A tryptophan sits in a loop of a nucleotide modification associated domain-containing protein from Leminorella grimontii, offering a broad aromatic surface beside strands rich in charged side chains. That protein is our target, and the binder is a nanobody.

Target sequence, possibly one domain of the protein: MSLASYDQPDLQPFSFPAGWYIRSNRFTTLNPEALGPSDWEKPLFLFEDIAQFEFLTNGDRWTIDVGYYPEDSPEGAFGCYLIKNVDWQEPEDEFRSRSQPEAAKKIQLWIDRISGEK

Starting nanobody: DVQLVESGGGLVQPGGSLRLSCAASGDSIRNYDMGWYRQAPGKQRELVATITVEGSIYYADSVKGRFTISRDNAKNTVYLQMNSLRPEDTAVYYCNALKVGFRSNYQTYWGQGTLVTVSS

Backbone model:
Amino acid sequence: MSLASYDQPDLQPFSFPAGWYIRSNRFTTLNPEALGPSDWEKPLFLFEDIAQFEFLTNGDRWTIDVGYYPEDSPEGAFGCYLIKNVDWQEPEDEFRSRSQPEAAKKIQLWIDRISGEK
Amino acid sequence: DVQLVESGGGLVQPGGSLRLSCAASGDSIRNYDMGWYRQAPGKQRELVATITVEGSIYYADSVKGRFTISRDNAKNTVYLQMNSLRPEDTAVYYCNALKVGFRSNYQTYWGQGTLVTVSS
Repeated sequence: MSLASYDQPDLQPFSFPAGWYIRSNRFTTLNPEALGPSDWEKPLFLFEDIAQFEFLTNGDRWTIDVGYYPEDSPEGAFGCYLIKNVDWQEPEDEFRSRSQPEAAKKIQLWIDRISGEK
Repeated sequence: DVQLVESGGGLVQPGGSLRLSCAASGDSIRNYDMGWYRQAPGKQRELVATITVEGSIYYADSVKGRFTISRDNAKNTVYLQMNSLRPEDTAVYYCNALKVGFRSNYQTYWGQGTLVTVSS
């Protein structure tokens, strides 16, 4: 029996204080900025629907939304959005980067800040 | 497409009660996170209560123990029971329906609001 040899990196180990709801999470440690041309010839699963985390506190609904735009493209980047009270037209913050470590750092800063506002 | 119509607002004395209703049409509310928000003059809109598709319920700290959100899927209606009302509860109350999605495919709908005034 032969198996496909695609190995998926582990999920990014975010620190979530109590009260966070993970609606979805496919945010791995895969770093587009570190990939060479041949890496892009196979599925990387860099979709627009990578992760969504929610926290309700102090009369606010917070949503962190993460995708990669355009999907599976060497021309793409992570698009990260911080949404307050369903105001998707005017995010409280947004961050775009091809670097997985930079995106992960920004997302963790948002988690920590929002958790501290309890 | 969902259309939301709030009702039940009015003038009430401190310590009184009101029951708000949000009647939905165009789609079933069972597919949406439903919520009540309020906006007082000169203030930003704030979350009051929400009930998720999964049935989880959340309240703002300022209303916990006094307000109760409920959903009747058969009547396609969401309610907010407001007890022990205070002057600071005075606001326009808005119903919201959110079909949870990502940046590219979320759907959100708002009612036109119903005014609640707590006298004195």

All structures and outcomes here are a structural model's predictions, plausible but untested by experiment. Numbering runs sequentially along each chain, with no antibody scheme. Each variant swaps nanobody residues in the running best, which is initially the starting design.

## Position 54

Problem: Glu54 in CDR2 forms a salt bridge with target Arg23. What does Glu54 to Gln do?

Solution: Predicted binding holds steady, and the swap is not kept. Gln54 only grazes target Tyr21, while the nanobody's Gln44 gains a hydrogen bond to target Lys84. The salt bridge seems dispensable here.

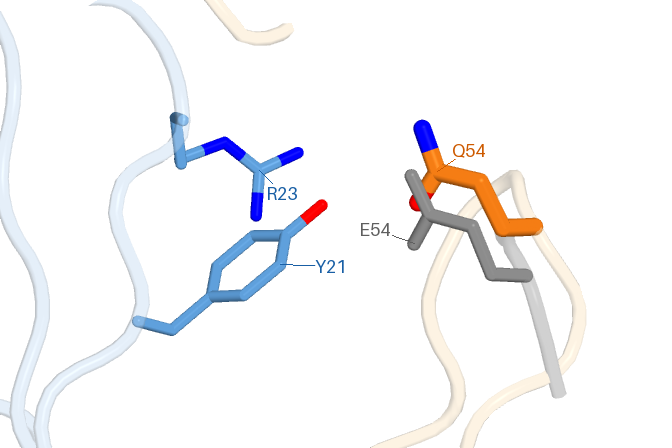
Glu54 to Gln near target Tyr21 and Arg23, with the old side chain gray, the new one orange and target residues blue. These views use one predicted model apiece and draw its polar contacts as dashes; the text follows the consensus of the predictions, so the two can differ.

## Positions 58 and 106

Problem: Tyr58 in CDR2 rests on target Leu56, and Tyr106 in CDR3 on target Trp88. What about Tyr58 to Gly with Tyr106 to Asp?

Solution: The pair is predicted to diminish binding sharply, leaving no reliable pose. Aspartate is probably a poor partner for a tryptophan ring, though neither swap is isolated.

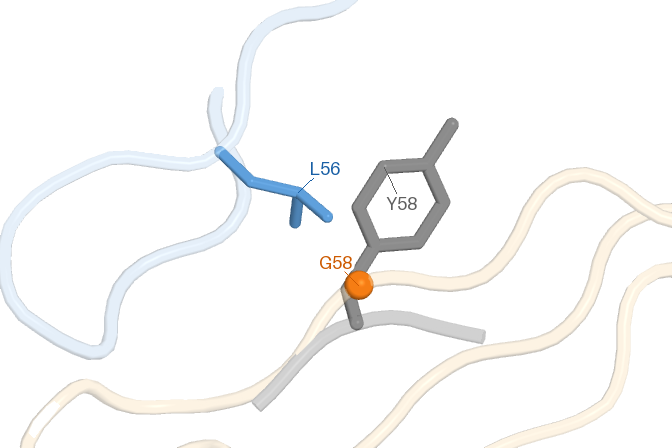
Tyr58 to Gly beside target Leu56.

## Position 106

Problem: How does Tyr106 to Met alone fare against target Trp88?

Solution: Binding is predicted to stay level, so tyrosine remains. Methionine also lies against Trp88, suggesting that this contact does not require a ring.

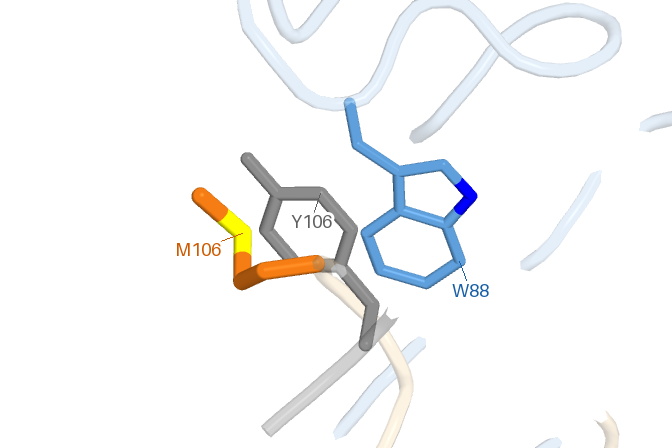
Tyr106 to Met at target Trp88, with the old binder laid onto the new pose.

## Position 106 again

Problem: And Tyr106 to Leu, at the same contact with target Trp88?

Solution: Leucine is predicted to diminish binding, and the docking becomes uncertain. Its shorter, branched chain may fit the ring less well than flexible methionine.

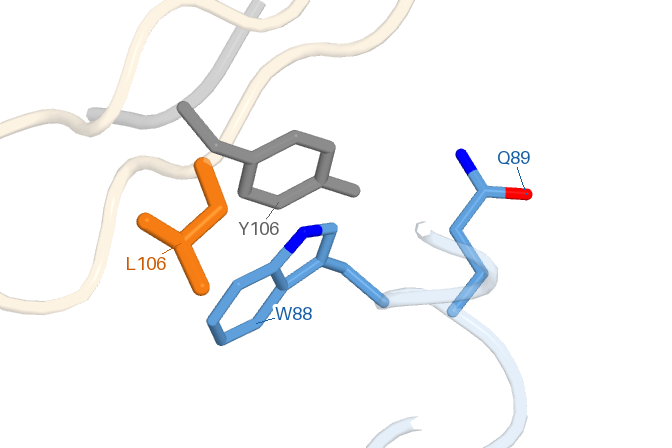
Tyr106 to Leu near target Trp88 and Gln89.

## Positions 101 and 103

Problem: In CDR3, the backbones of Gly101 and Arg103 hydrogen-bond to target Gln52 and Asp65 respectively, and Arg103 lies against target Tyr81 and Trp88. What follows from Gly101 to His with Arg103 to Asp?

Solution: These swaps are predicted to diminish binding greatly, with no trustworthy complex. Histidine may crowd the loop, or aspartate may be repelled by Asp65.

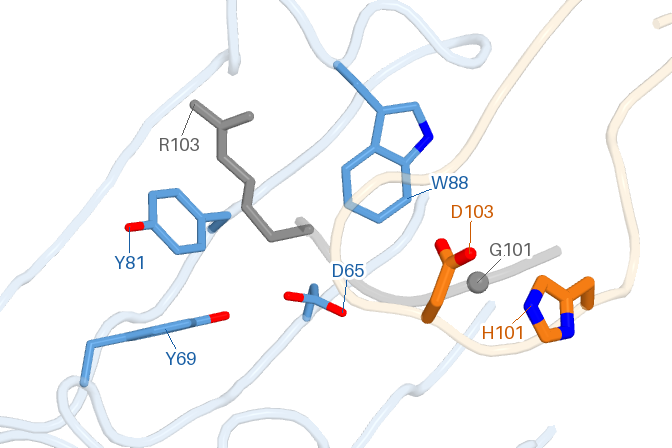
Gly101 to His and Arg103 to Asp, laid onto the earlier pose near target Asp65, Tyr69, Tyr81 and Trp88.

## Positions 54 and 108

Problem: Glu54 pairs with target Arg23, and Thr108 in CDR3 brushes target Val86. What about Glu54 to Tyr with Thr108 to Ser?

Solution: The model predicts much diminished binding and cannot place the nanobody reliably. Since glutamine is tolerated at 54, tyrosine's bulk is a likelier cause than the lost charge, but the swaps are not separated.

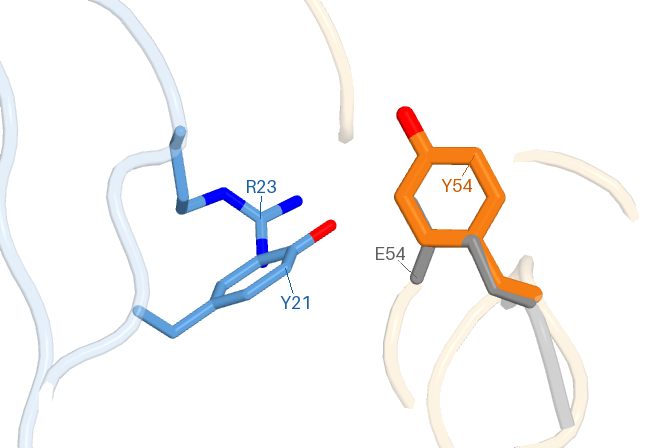
Glu54 to Tyr near target Tyr21 and Arg23.

## Positions 33 and 58

Problem: Asp33 in CDR1 forms salt bridges with target Arg23 and Arg61, while Tyr58 touches target Leu56. How does Asp33 to Arg with Tyr58 to Phe fare?

Solution: It is predicted to diminish binding severely, and no dependable pose emerges. Placing a positive charge among the target's arginines is the likely problem.

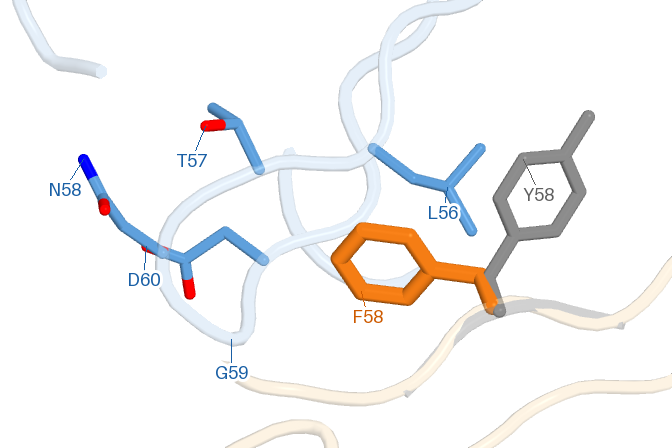
Tyr58 to Phe, laid onto the earlier pose beside target residues Leu56 through Asp60.

## Positions 103 and 106

Problem: Arg103 and Tyr106 both touch target Trp88, and Arg103 also meets target Tyr81. What does Arg103 to Ala with Tyr106 to Phe do?

Solution: Together they are predicted to diminish binding, leaving the pose in doubt. Alanine is probably too small to cover those rings, although the lost hydroxyl at 106 could contribute.

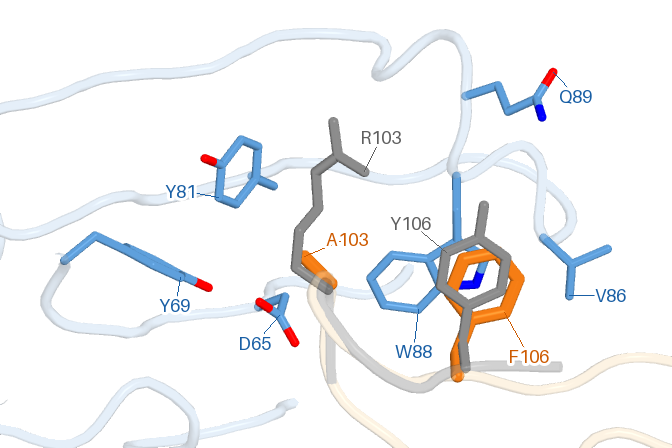
Arg103 to Ala and Tyr106 to Phe near target Asp65, Tyr81 and Trp88.

## Positions 104 and 106

Problem: Ser104 in CDR3 hydrogen-bonds to target Glu48, and Tyr106 leans on target Trp88. What about Ser104 to Pro with Tyr106 to Arg?

Solution: This variant is predicted to boost binding and becomes the running best. Pro104 has no stable partner. Arg106 lies on Trp88 and gains a backbone hydrogen bond to target Gln89, despite nearing target Arg23 and Arg61. Proline may stiffen the loop while arginine's positive charge suits the aromatic ring.

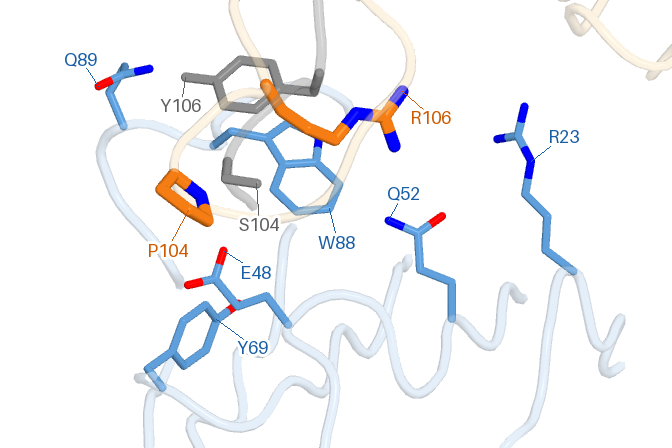
Ser104 to Pro and Tyr106 to Arg near target Glu48, Trp88 and Gln89.

## Positions 33 and 98

Problem: Asp33 pairs with target Arg23 and Arg61, and Leu98 in CDR3 now touches target Val86 and Trp88. What comes of Asp33 to Tyr with Leu98 to Phe?

Solution: Predicted binding diminishes steeply, without a credible pose. Lost salt bridges or crowding by the larger rings could explain it.

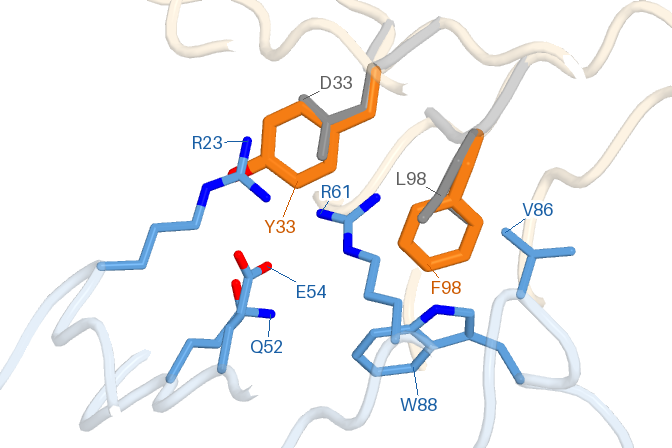
Asp33 to Tyr and Leu98 to Phe, laid onto the earlier pose near target Arg23, Arg61, Val86 and Trp88.

## Positions 98 and 104

Problem: Leu98 sits against target Val86 and Trp88, while Pro104 has no steady contact. How does Leu98 to Glu with Pro104 to Ala fare?

Solution: The combination is predicted to diminish binding. Glu98 keeps Val86 and forms a salt bridge with target Arg61 but loses Trp88, and Ala104 skims target Glu48. The new bridge may not repay lost nonpolar contact or a looser loop.

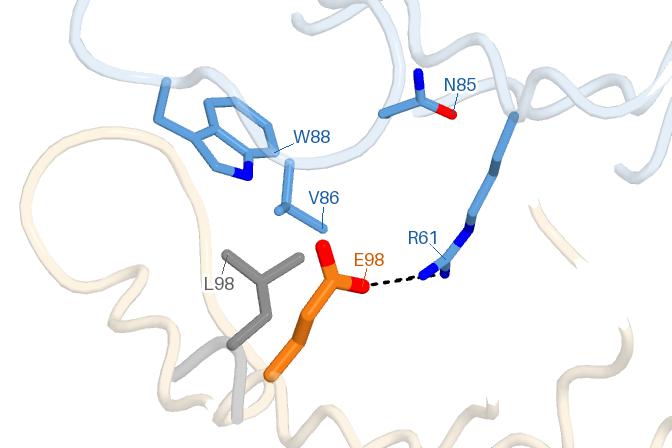
Leu98 to Glu near target Arg61, Val86 and Trp88.

## Positions 58 and 108

Problem: Tyr58 contacts target Leu56, and Thr108 now rests on target Val86. What does Tyr58 to Gly with Thr108 to Ser do?

Solution: The model predicts a boost in binding, and both swaps carry forward. Gly58 hardly reaches Leu56, while Ser108 keeps Val86. The nanobody's Tyr37 gains contact with Val86, and its Arg103 backbone bonds to target Tyr69. Smaller side chains may let it settle differently. Both swaps appeared earlier in losing pairs, so their partners or background probably mattered.

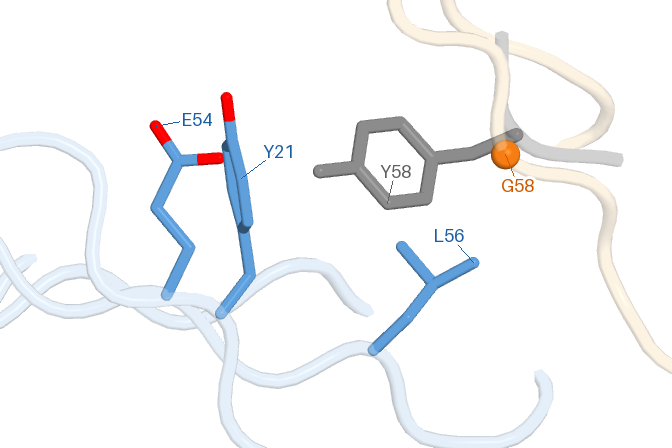
Tyr58 to Gly near target Tyr21, Glu54 and Leu56.

## Position 52

Problem: Thr52 in CDR2 touches target Arg23. What about Thr52 to His?

Solution: Histidine is predicted to boost binding and joins the running best. It contacts target Tyr21 and Arg23 and hydrogen-bonds to the target's Glu54, while the nanobody's own Glu54 gains a hydrogen bond to Tyr21. A polar ring seems well matched to this mixed aromatic and charged surface.

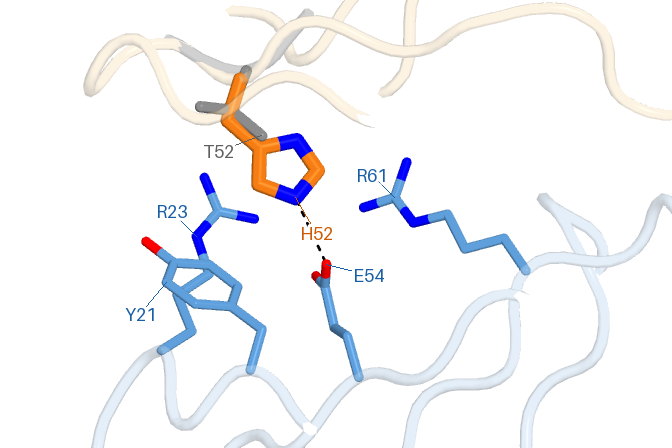
Thr52 to His among target Tyr21, Arg23, Glu54 and Arg61.

## Position 58

Problem: Gly58 lies at the edge of contact with target Leu56. What does Gly58 to Glu do?

Solution: This swap is predicted to diminish binding drastically, and the pose becomes unreliable. Tyrosine once fitted here, so a charge beside nonpolar leucine may matter more than size.

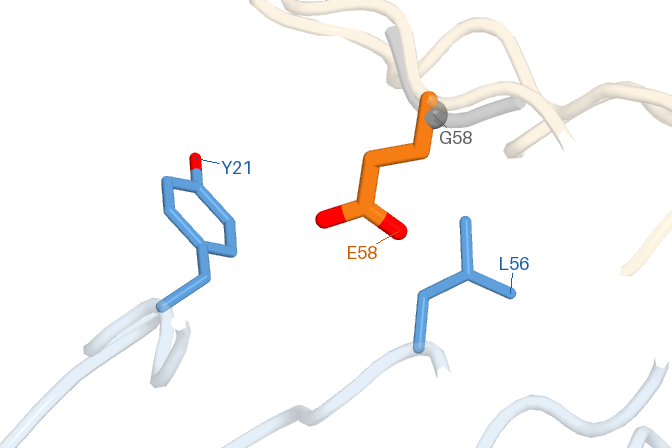
Gly58 to Glu near target Tyr21 and Leu56.

## Positions 96 and 106

Problem: Asn96 in CDR3 touches target Val86, and Arg106 meets target Trp88 and Gln89. How does Asn96 to Arg with Arg106 to Trp fare?

Solution: Binding is predicted to diminish heavily, with no convincing placement. Either larger residue might crowd this target loop.

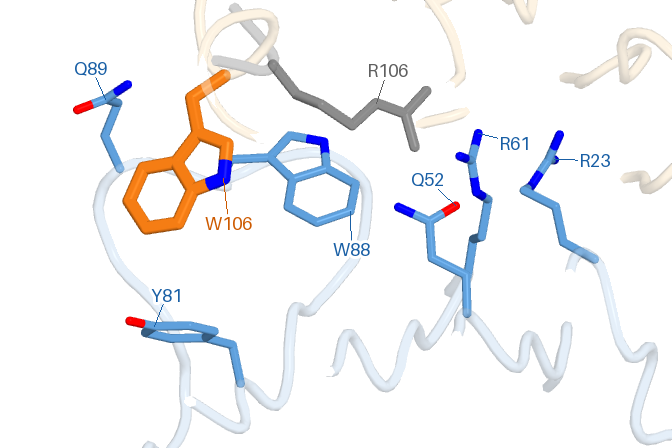
Arg106 to Trp near target Arg23, Trp88 and Gln89.

## Position 102

Problem: Phe102 in CDR3 lies against target Asp49, Ala51, Gln52 and Asp65. What about Phe102 to Lys?

Solution: Predicted binding barely moves, so phenylalanine stays. Lys102 instead touches target Glu48 and forms a salt bridge with target Glu71, perhaps offsetting the backbone hydrogen bonds lost at nanobody positions 101 and 103.

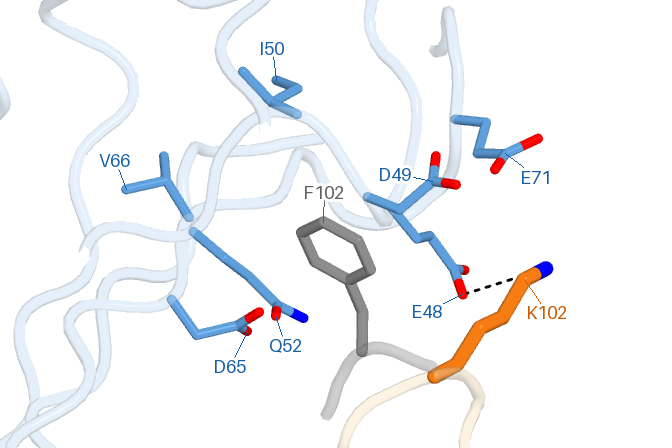
Phe102 to Lys near target Glu48, Asp49, Asp65 and Glu71.

## Positions 56 and 103

Problem: Ser56 in CDR2 touches target Tyr21. Arg103 contacts target Tyr81, Trp88 and Pro91, and hydrogen-bonds to Tyr69 and Trp88. What follows from Ser56 to Asn with Arg103 to Phe?

Solution: The pair is predicted to boost binding and is kept. Asn56 stays on Tyr21. Phe103 meets the same rings, and its backbone bonds to target Asp65 and Tyr69. An aromatic side chain plausibly suits this cluster, though Asn56 may share the credit.

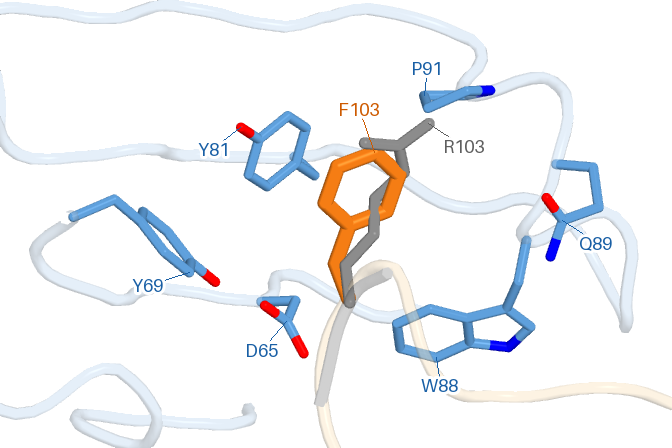
Arg103 to Phe among target Asp65, Tyr69, Tyr81, Trp88 and Pro91.

## Positions 33 and 103

Problem: Asp33 bridges to target Arg23, and Phe103 nestles against target Tyr81, Trp88 and Pro91. What does Asp33 to Ser with Phe103 to Tyr do?

Solution: The prediction is strongly diminished binding, with no secure pose. The missing salt bridge or an ill-fitting hydroxyl at 103 could be responsible.

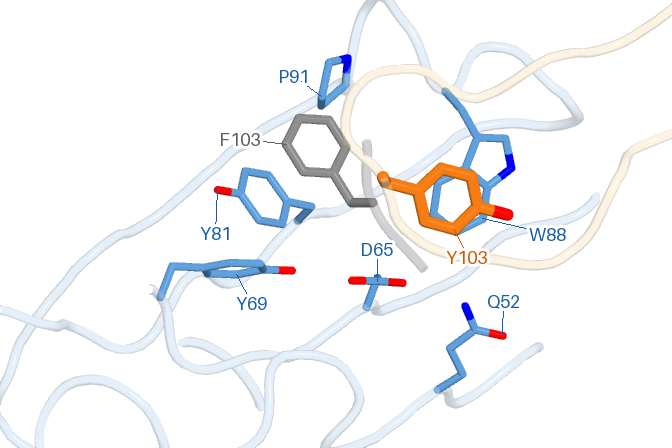
Phe103 to Tyr, laid onto the earlier pose near target Tyr81, Trp88 and Pro91.

## Position 102 again

Problem: Phe102 still covers target Asp49, Ala51, Gln52 and Asp65. What about Phe102 to Gly?

Solution: Binding is predicted to remain much the same, and the swap is not adopted. Gly102 only grazes target Gln52, Asp65 and Trp88, while the nanobody's Arg106 regains a backbone bond to target Gln89. The ring apparently adds little against this mostly polar patch.

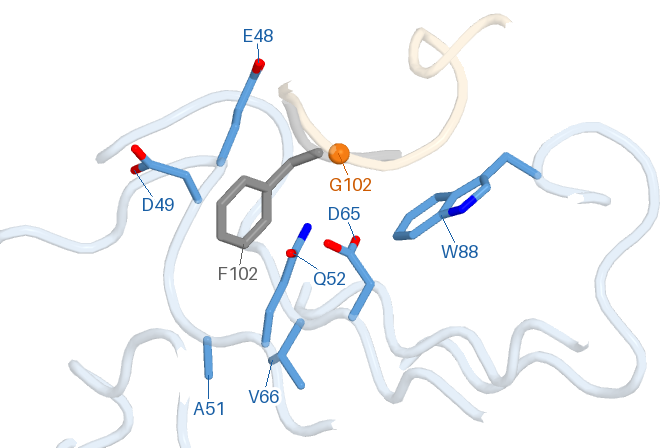
Phe102 to Gly near target Asp49, Ala51, Gln52, Asp65 and Trp88.

## What this target wants

The best design carries His52, Asn56, Gly58, Phe103, Pro104, Arg106 and Ser108. It has a confidently modelled interface and is predicted to bind far better than the start.

Final nanobody: DVQLVESGGGLVQPGGSLRLSCAASGDSIRNYDMGWYRQAPGKQRELVATIHVEGNIGYADSVKGRFTISRDNAKNTVYLQMNSLRPEDTAVYYCNALKVGFFPNRQSYWGQGTLVTVSS

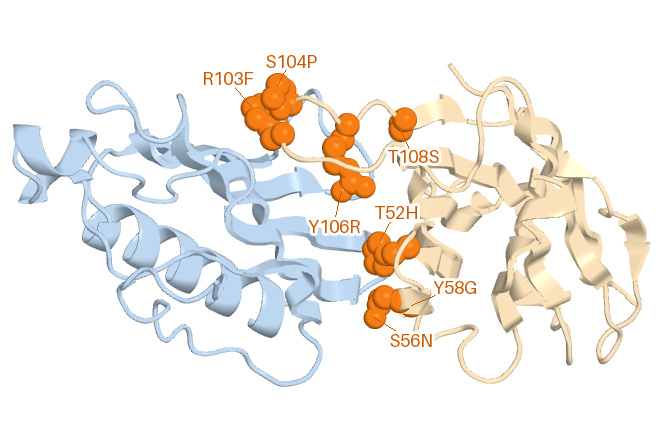
The whole final complex, with the target pale blue, the binder pale orange and side chains that differ from the start as orange spheres.

The predictions favor covering target Trp88 and its neighbors with nonpolar Leu98, aromatic Phe103 and a long, unbranched side chain such as Arg106. Proline at 104 and glycine at 101 accompany backbone hydrogen bonds from CDR3 to the target, while modest residues at 96 and 108 sit against target Val86.

Around target Tyr21 and Arg23, they favor a polar ring at 52 and an acid at 33. Every variant replacing Asp33 fares much worse, although each includes another swap. Position 102 is permissive, and 54 accepts glutamine in the starting design.

The clearest things to avoid are glutamate at 58 and leucine at 106, each tested alone. Paired swaps also argue, less firmly, against small or acidic residues at 103 and extra bulk at 96, 98 or 101.